# Recognizing a helical surface on an anti-sigma factor antagonist

A protein surface that mixes hydrocarbon with polar groups sets a binder two tasks: to shield the nonpolar side chains from water, and to leave the polar ones either solvated or paired. The site considered here, on an anti-sigma factor antagonist from Actinoplanes, presents this mixture on a largely helical face.

Target sequence: MHVVSTPIYEIDSDVSPAGVLRVRLAGDFDMSVATELSESLVASARTPGVDRVVVDLEHTKFLDSHGLAALIAGFDAAVQEGRSFTVANAHGMVRQVLDITGLAEVLIAP

Starting minibinder, 63 residues: MVEFIKEGHKKYPDNEELKKKIEIFLDLYDSFEERGVKNEKILNWLFRFGMRLVKIIEELDNN

Backbone model:
């Protein structure tokens, strides 16, 4: 199987001592991975015993509209569960997209 | 508002920055409709994003 450009991405999660589920997103998140991202974030938001989900964007190089929709899906699921869902460490192009769309108001300011 | 933004998308094809913003907005709008999103905070936000695009397009129309 040959692809001209395959997004390389990684989704890792861990729970902090305070019961915060941190989901680290590394790489490029576009249409090819959006469904997996959405499913992971929704599942994270619904994790029993977790009150807060923080999506760490420190190593995220790119998010397009599909990646943003996935973040929003996770946020919506968290609200349905009565849980906090925020993003952290957004920078570069990712931060610009969050600022330009105004999505930072939803996802950064708890 | 959505139709106005779609027309702006067609009107300014060489404005790469506007084109990218409009494409993000339209994709999110479609996604929210497909999923049946009812969260008022999310919907209000999408409308505010759309209204900012309307303003940009109107400013371009005036030049």
């Amino acid at each position: 199987m040959h692809v001209v450009s395959t997004p390389i991405y990684e989704i890792d999660s861990d729970v902090s001592p305070a019961g915060v589920l941190r989901v680290r997103l590394a790489g490029d998140f576009d249409m090819s991975v959006a469904t997996e991202l959405s499913e992971s974030l929704v599942a994270s938001a619904r994790t029993p015993g977790v009150d807060r989900v923080v999506v760490d964007l420190e190593h995220t190089k790119f998010l397009d509209s599909h990646g943003l929709a996935a973040l929003i899906a996770g946020f919506d699921a968290a609200v349905q569960e009565g849980r906090s869902f925020t993003v952290a460490n957004a920078h570069g192009m990712v931060r610009q997209v969050l600022d330009i769309t105004g999505l930072a108001e939803v996802l950064i300011a708890p | 508002m959505v139709e106005f933004i779609k027309e702006g998308h067609k009107k300014y094809p060489d404005n790469e920055e506007l084109k990218k913003k409009i494409e993000i907005f339209l994709d999110l709008y479609d996604s929210f409709e497909e999923r049946g999103v009812k969260n008022e905070k999310i919907l209000n936000w999408l409308f505010r994003f759309g209204m900012r695009l309307v303003k940009i397009i109107e400013e371009l129309d005036n030049n």

All structures and binding effects described here are computed predictions, and experiments might show otherwise.

In the starting model, the binder's second helix lies along target S65, L68, A69, I72 and A73. The following loop passes target D76, and the third helix runs from target F75 to the segment around target T101 and V106. Replacements are always in the binder, and target residues are labelled as such.

## The third helix and the target's glycine loop

The paired replacements W45S and R52G are predicted to leave binding about the same as in the starting design. W45 covers target T101, G102, L103 and V106, whereas serine reaches only target G102, hydrogen bonding to its backbone. Glycine gives up the bond from R52 to the backbone of target T101. Other contacts come and go, and gains such as L28 against target T101 may offset the losses. The starting design is retained.

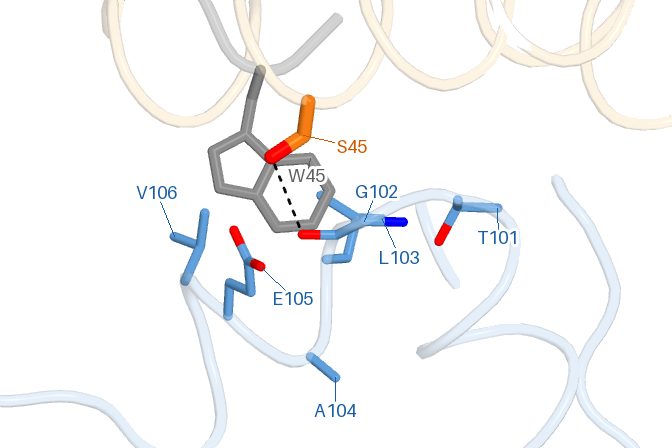
W45S beside target residues T101 to V106, with the old side chain gray, the new one orange and the target's residues blue. Here and below, any dashes link polar atoms that lie close in one sampled model; only those that persist from model to model count as bonds in the text.

W45F is predicted to strengthen binding, and this variant becomes the best design so far. Phenylalanine touches the same target residues as tryptophan, so the contacts alone do not explain the gain. Its smaller, wholly nonpolar ring may settle more easily against target L103 and V106.

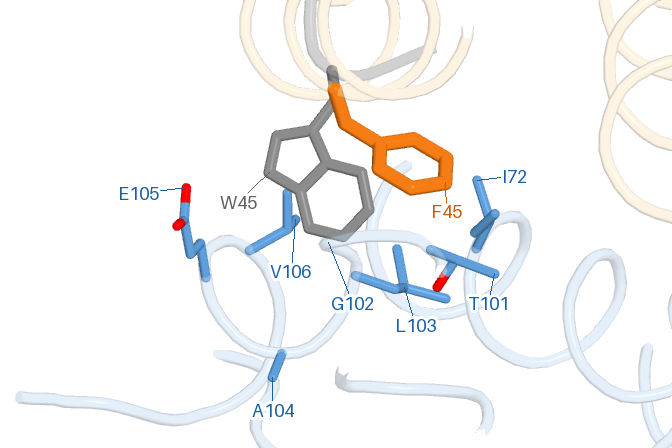
W45F with target I72 and the stretch from T101 to V106.

Combining F45W with F49W is predicted to weaken binding greatly. F45 and F49 both rest against target T101 in the best design so far, but with tryptophan at both positions the binder has no reliable placement. The starting design accommodates W45, which points to W49 as the difficulty, perhaps because a second bulky ring crowds the first.

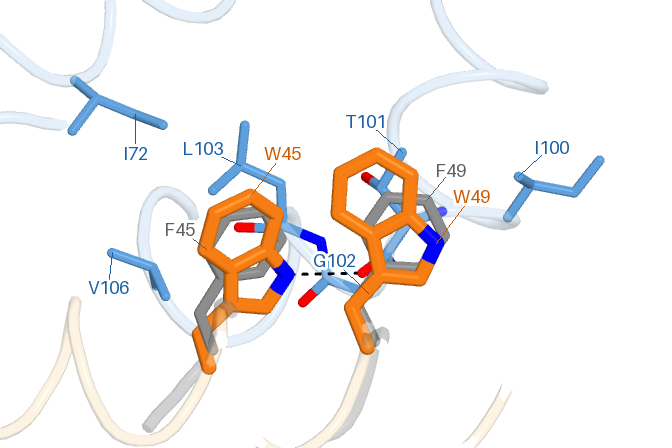
F45W and F49W near target I100, T101, L103 and V106.

## Polar side chains on the second helix

The replacement D27N is predicted to weaken binding. Aspartate and asparagine both lie against target S65 and hydrogen bond to it. Since they are almost the same shape, charge is the likelier cause: a carboxylate generally accepts a hydrogen bond from a hydroxyl more strongly than a neutral amide does.

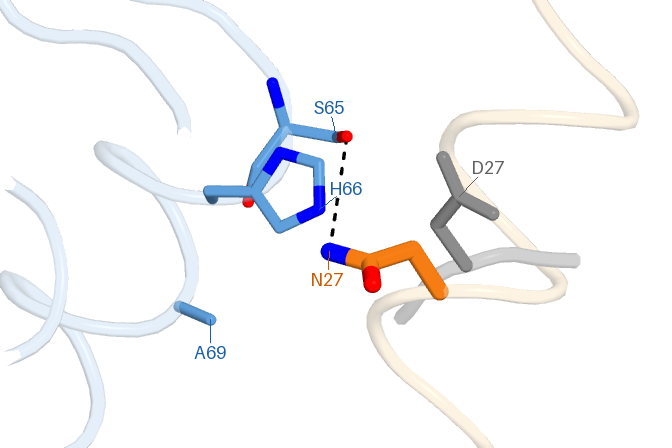
D27N alongside target S65, H66 and A69.

With K21Q and R35V together, predicted binding is essentially unchanged, and the pair is not carried forward. Glutamine preserves the contact of K21 with target I100. Valine loses both the contact of R35 with target A73 and its salt bridge to target D76. An exposed ion pair often contributes little because water solvates the separated charges well, which may apply here.

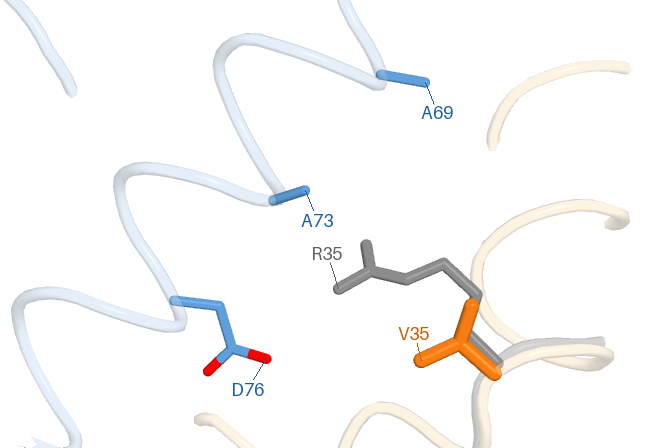
R35V opposite target A69, A73 and D76.

## Contacts around target F75, T101 and S65

A variant carrying K41L and I42V is predicted to weaken binding sharply. Beforehand, K41 leans on target F75 and I42 sits among target I72, F75 and D76; afterwards, no dependable complex emerges. Valine may be too short to fill that space, or leucine may be a poor substitute for the flexible, charged lysine. The two effects cannot be separated.

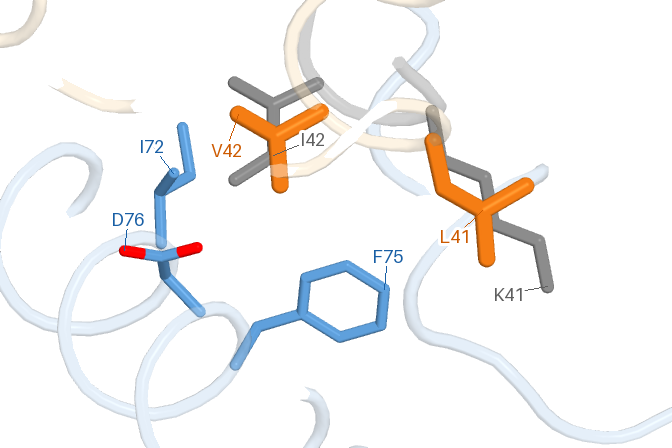
K41L and I42V with target I72, F75 and D76.

F49L is predicted to weaken binding by a wide margin. The phenyl ring lies against target T101, and with leucine in its place the binder's position becomes uncertain. Hydrophobicity alone therefore seems insufficient at this position, where the reach or flat face of the ring may matter.

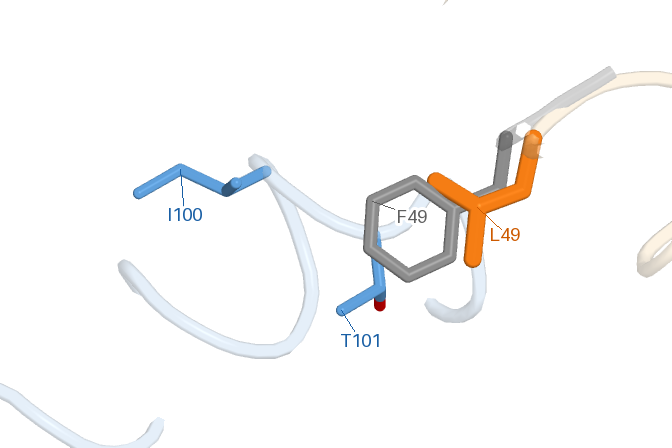
F49L next to target I100 and T101.

Back on the second helix, D27S is predicted to weaken binding. Serine still hydrogen bonds to target S65 but loses the close packing that aspartate adds. Both neutral replacements at this position keep the bond and still fare worse, supporting the inference that the negative charge is useful.

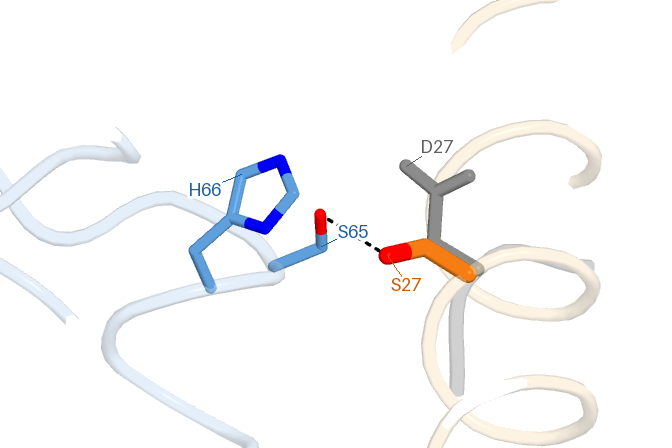
D27S facing target S65 and H66.

## The connecting loop and target D76

For N39F, the prediction is much weaker binding. N39 hydrogen bonds to target D76 from the binder's loop, while the variant cannot be placed on the target with confidence. A phenyl ring offers the carboxylate no comparable partner. It may also disturb the turn into the third helix, a setting that often suits asparagine.

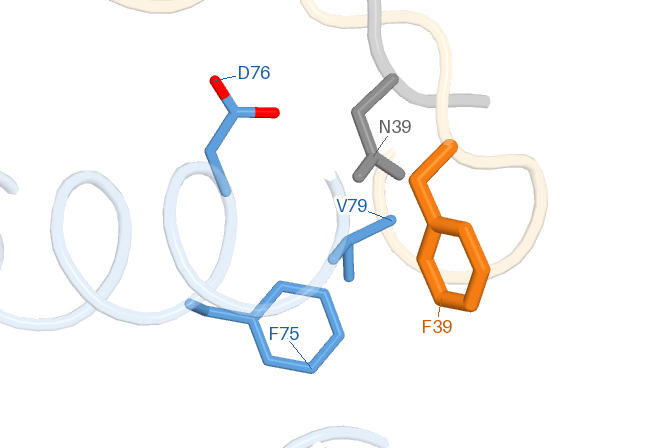
N39F near target F75, D76 and V79.

I42K is predicted to weaken binding severely. Isoleucine nestles against target I72, F75 and D76, and no credible bound arrangement remains with lysine. Although lysine could in principle pair with target D76, the cost of burying its charge beside the nonpolar residues probably dominates.

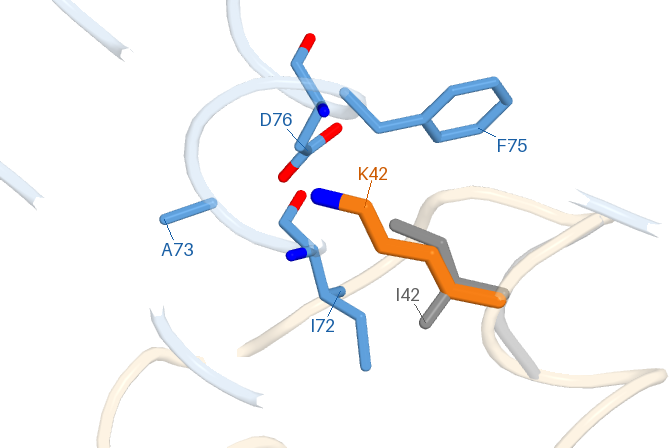
I42K, with the variant laid onto the earlier design's pose, among target I72, A73, F75 and D76.

Together, F25W and V37I are predicted to strengthen binding, and both join F45 in the best design so far. V37 has no steady contact with the target, but the longer isoleucine reaches target D76, while the hydrogen bond from N39 to that residue disappears. Position 25 makes no lasting target contact with either ring, so any contribution from tryptophan may come through the binder's own fold. Neither replacement can be credited alone.

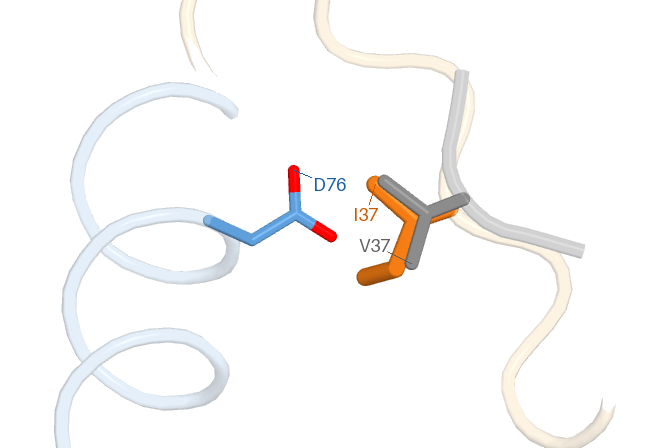
V37I beside target D76.

The combination of N39E and F49G is predicted to weaken binding greatly. N39 now only grazes target F75, D76 and V79, and F49 still meets target T101; the variant has no well-defined binding position. Glutamate could repel target D76, while glycine removes the ring and tends to destabilize a helix. Either change could be responsible.

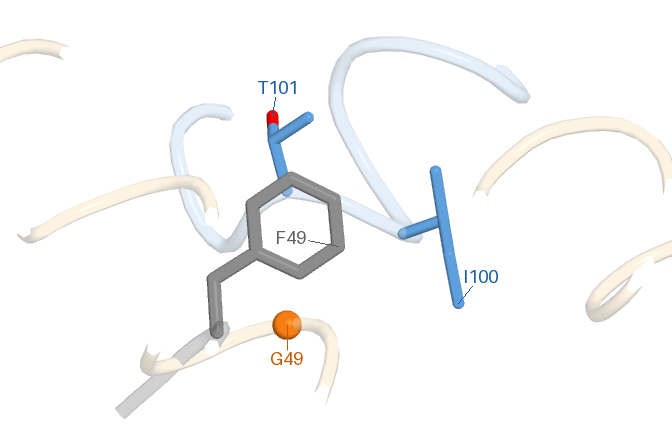
F49G with target I100 and T101.

## Packing along the two interface helices

F45M leaves predicted binding about level, so phenylalanine stays. Methionine covers the same patch of target T101, G102, L103 and V106, suggesting that a flexible nonpolar chain can stand in for the ring. Elsewhere, F49 gains contact with target I100, I42 loses touch with target D76, and R52 loses its bond to the backbone of target T101.

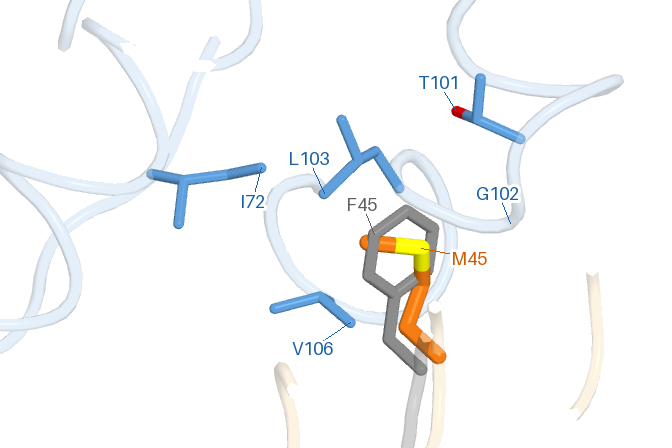
F45M amid target I72, T101, G102, L103 and V106.

Introducing I24L with R35Y is predicted to weaken binding substantially. Leucine keeps the contacts of I24 with target S65 and T101 and adds target L68, while tyrosine touches target A73 as arginine does. These contacts do not account for the loss, a reminder that touching more of a surface need not mean fitting it better.

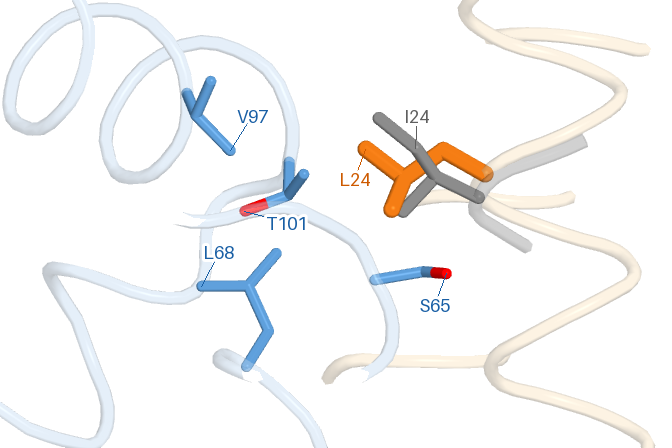
I24L near target S65, L68, V97 and T101.

Far weaker binding is predicted for I42E combined with F45S. The original side chains cover the patches around target I72 and L103, respectively, and their polar successors yield no trustworthy complex. Glutamate brings a negative charge toward target D76, and serine removes most of a nonpolar contact surface. The earlier tolerance of S45 casts more suspicion on E42, although that was in a different background.

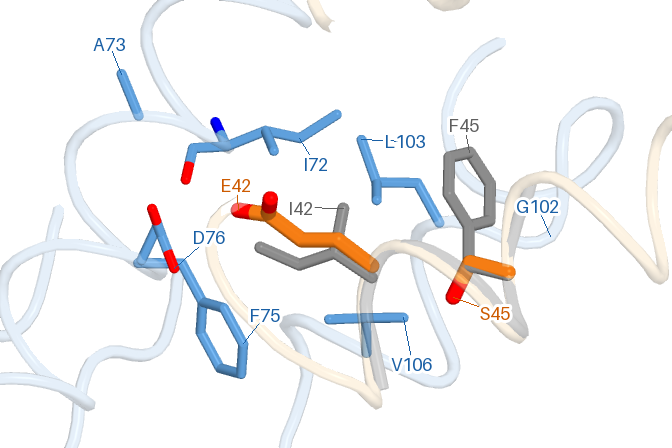
I42E and F45S, with the variant laid onto the earlier design's pose, near target I72, F75, D76, L103 and V106.

F32L and F49A together are predicted to weaken binding sharply. The binder shifts, and position 32 trades target I72 for target A69, although A49 still touches target T101. Among other changes, I37 leaves target D76 and N39 regains its hydrogen bond there. Losing the F49 ring is a plausible cause, given the other variants at that position, but L32 may contribute.

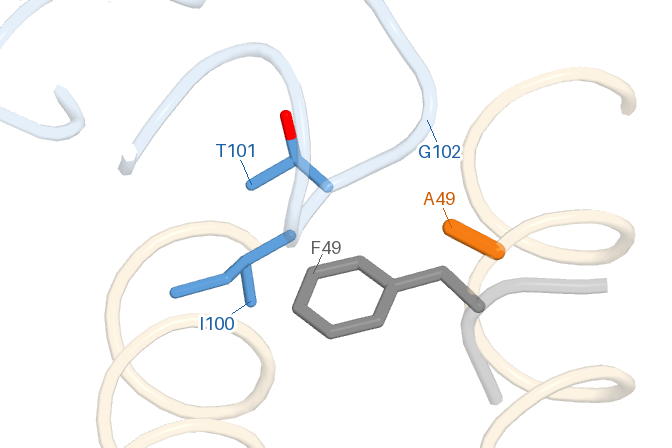
F49A beside target I100, T101 and G102.

The single replacement F32I is predicted to strengthen binding and is carried forward. Both side chains contact target I72, so the gain involves no new partner for this position. The compact, branched isoleucine may simply fit that part of the target better than a broad ring.

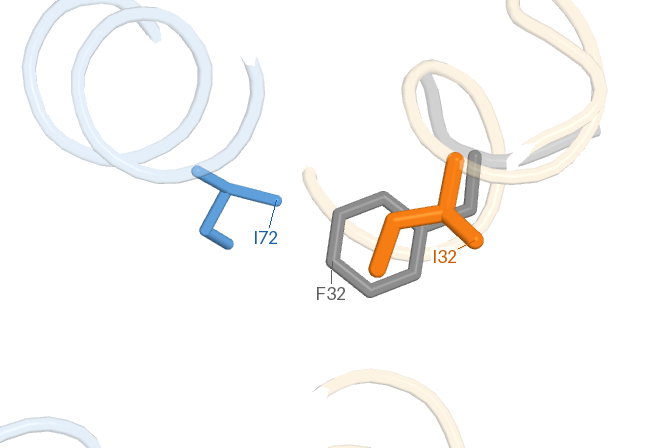
F32I opposite target I72.

## The assembled interface

The best design overall carries F25W, F32I, V37I and W45F. It is predicted to bind far more strongly than the starting design, and its interface is modelled with confidence.

Final sequence: MVEFIKEGHKKYPDNEELKKKIEIWLDLYDSIEERGIKNEKILNFLFRFGMRLVKIIEELDNN

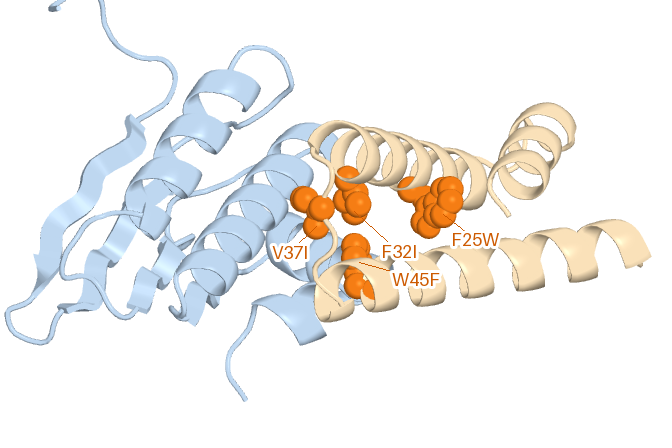
The whole final complex, with the target pale blue, the binder pale orange and the side chains that differ from the start as orange spheres.

The predictions favor a closely fitted nonpolar center. Binder L28 and I32 cover the region around target I72, I42 spans target I72, F75 and D76, and F49 sets a phenyl ring against target T101. At position 45, phenylalanine or methionine suits the patch around target L103 and V106, with phenylalanine preferred to tryptophan. Toward the edges, the models favor aspartate at 27 facing target S65, and I37 beside target D76 in combination with W25. Binder K21, R35 and R52 appear less essential, though each is varied only as part of a pair.

The same predictions argue against a charge at 42, a larger or smaller side chain at 49, a neutral residue at 27 and phenylalanine at 39. They also disfavor K41L with I42V, and I24L with R35Y. On this surface, the shape of a nonpolar side chain appears to matter as much as its hydrophobicity.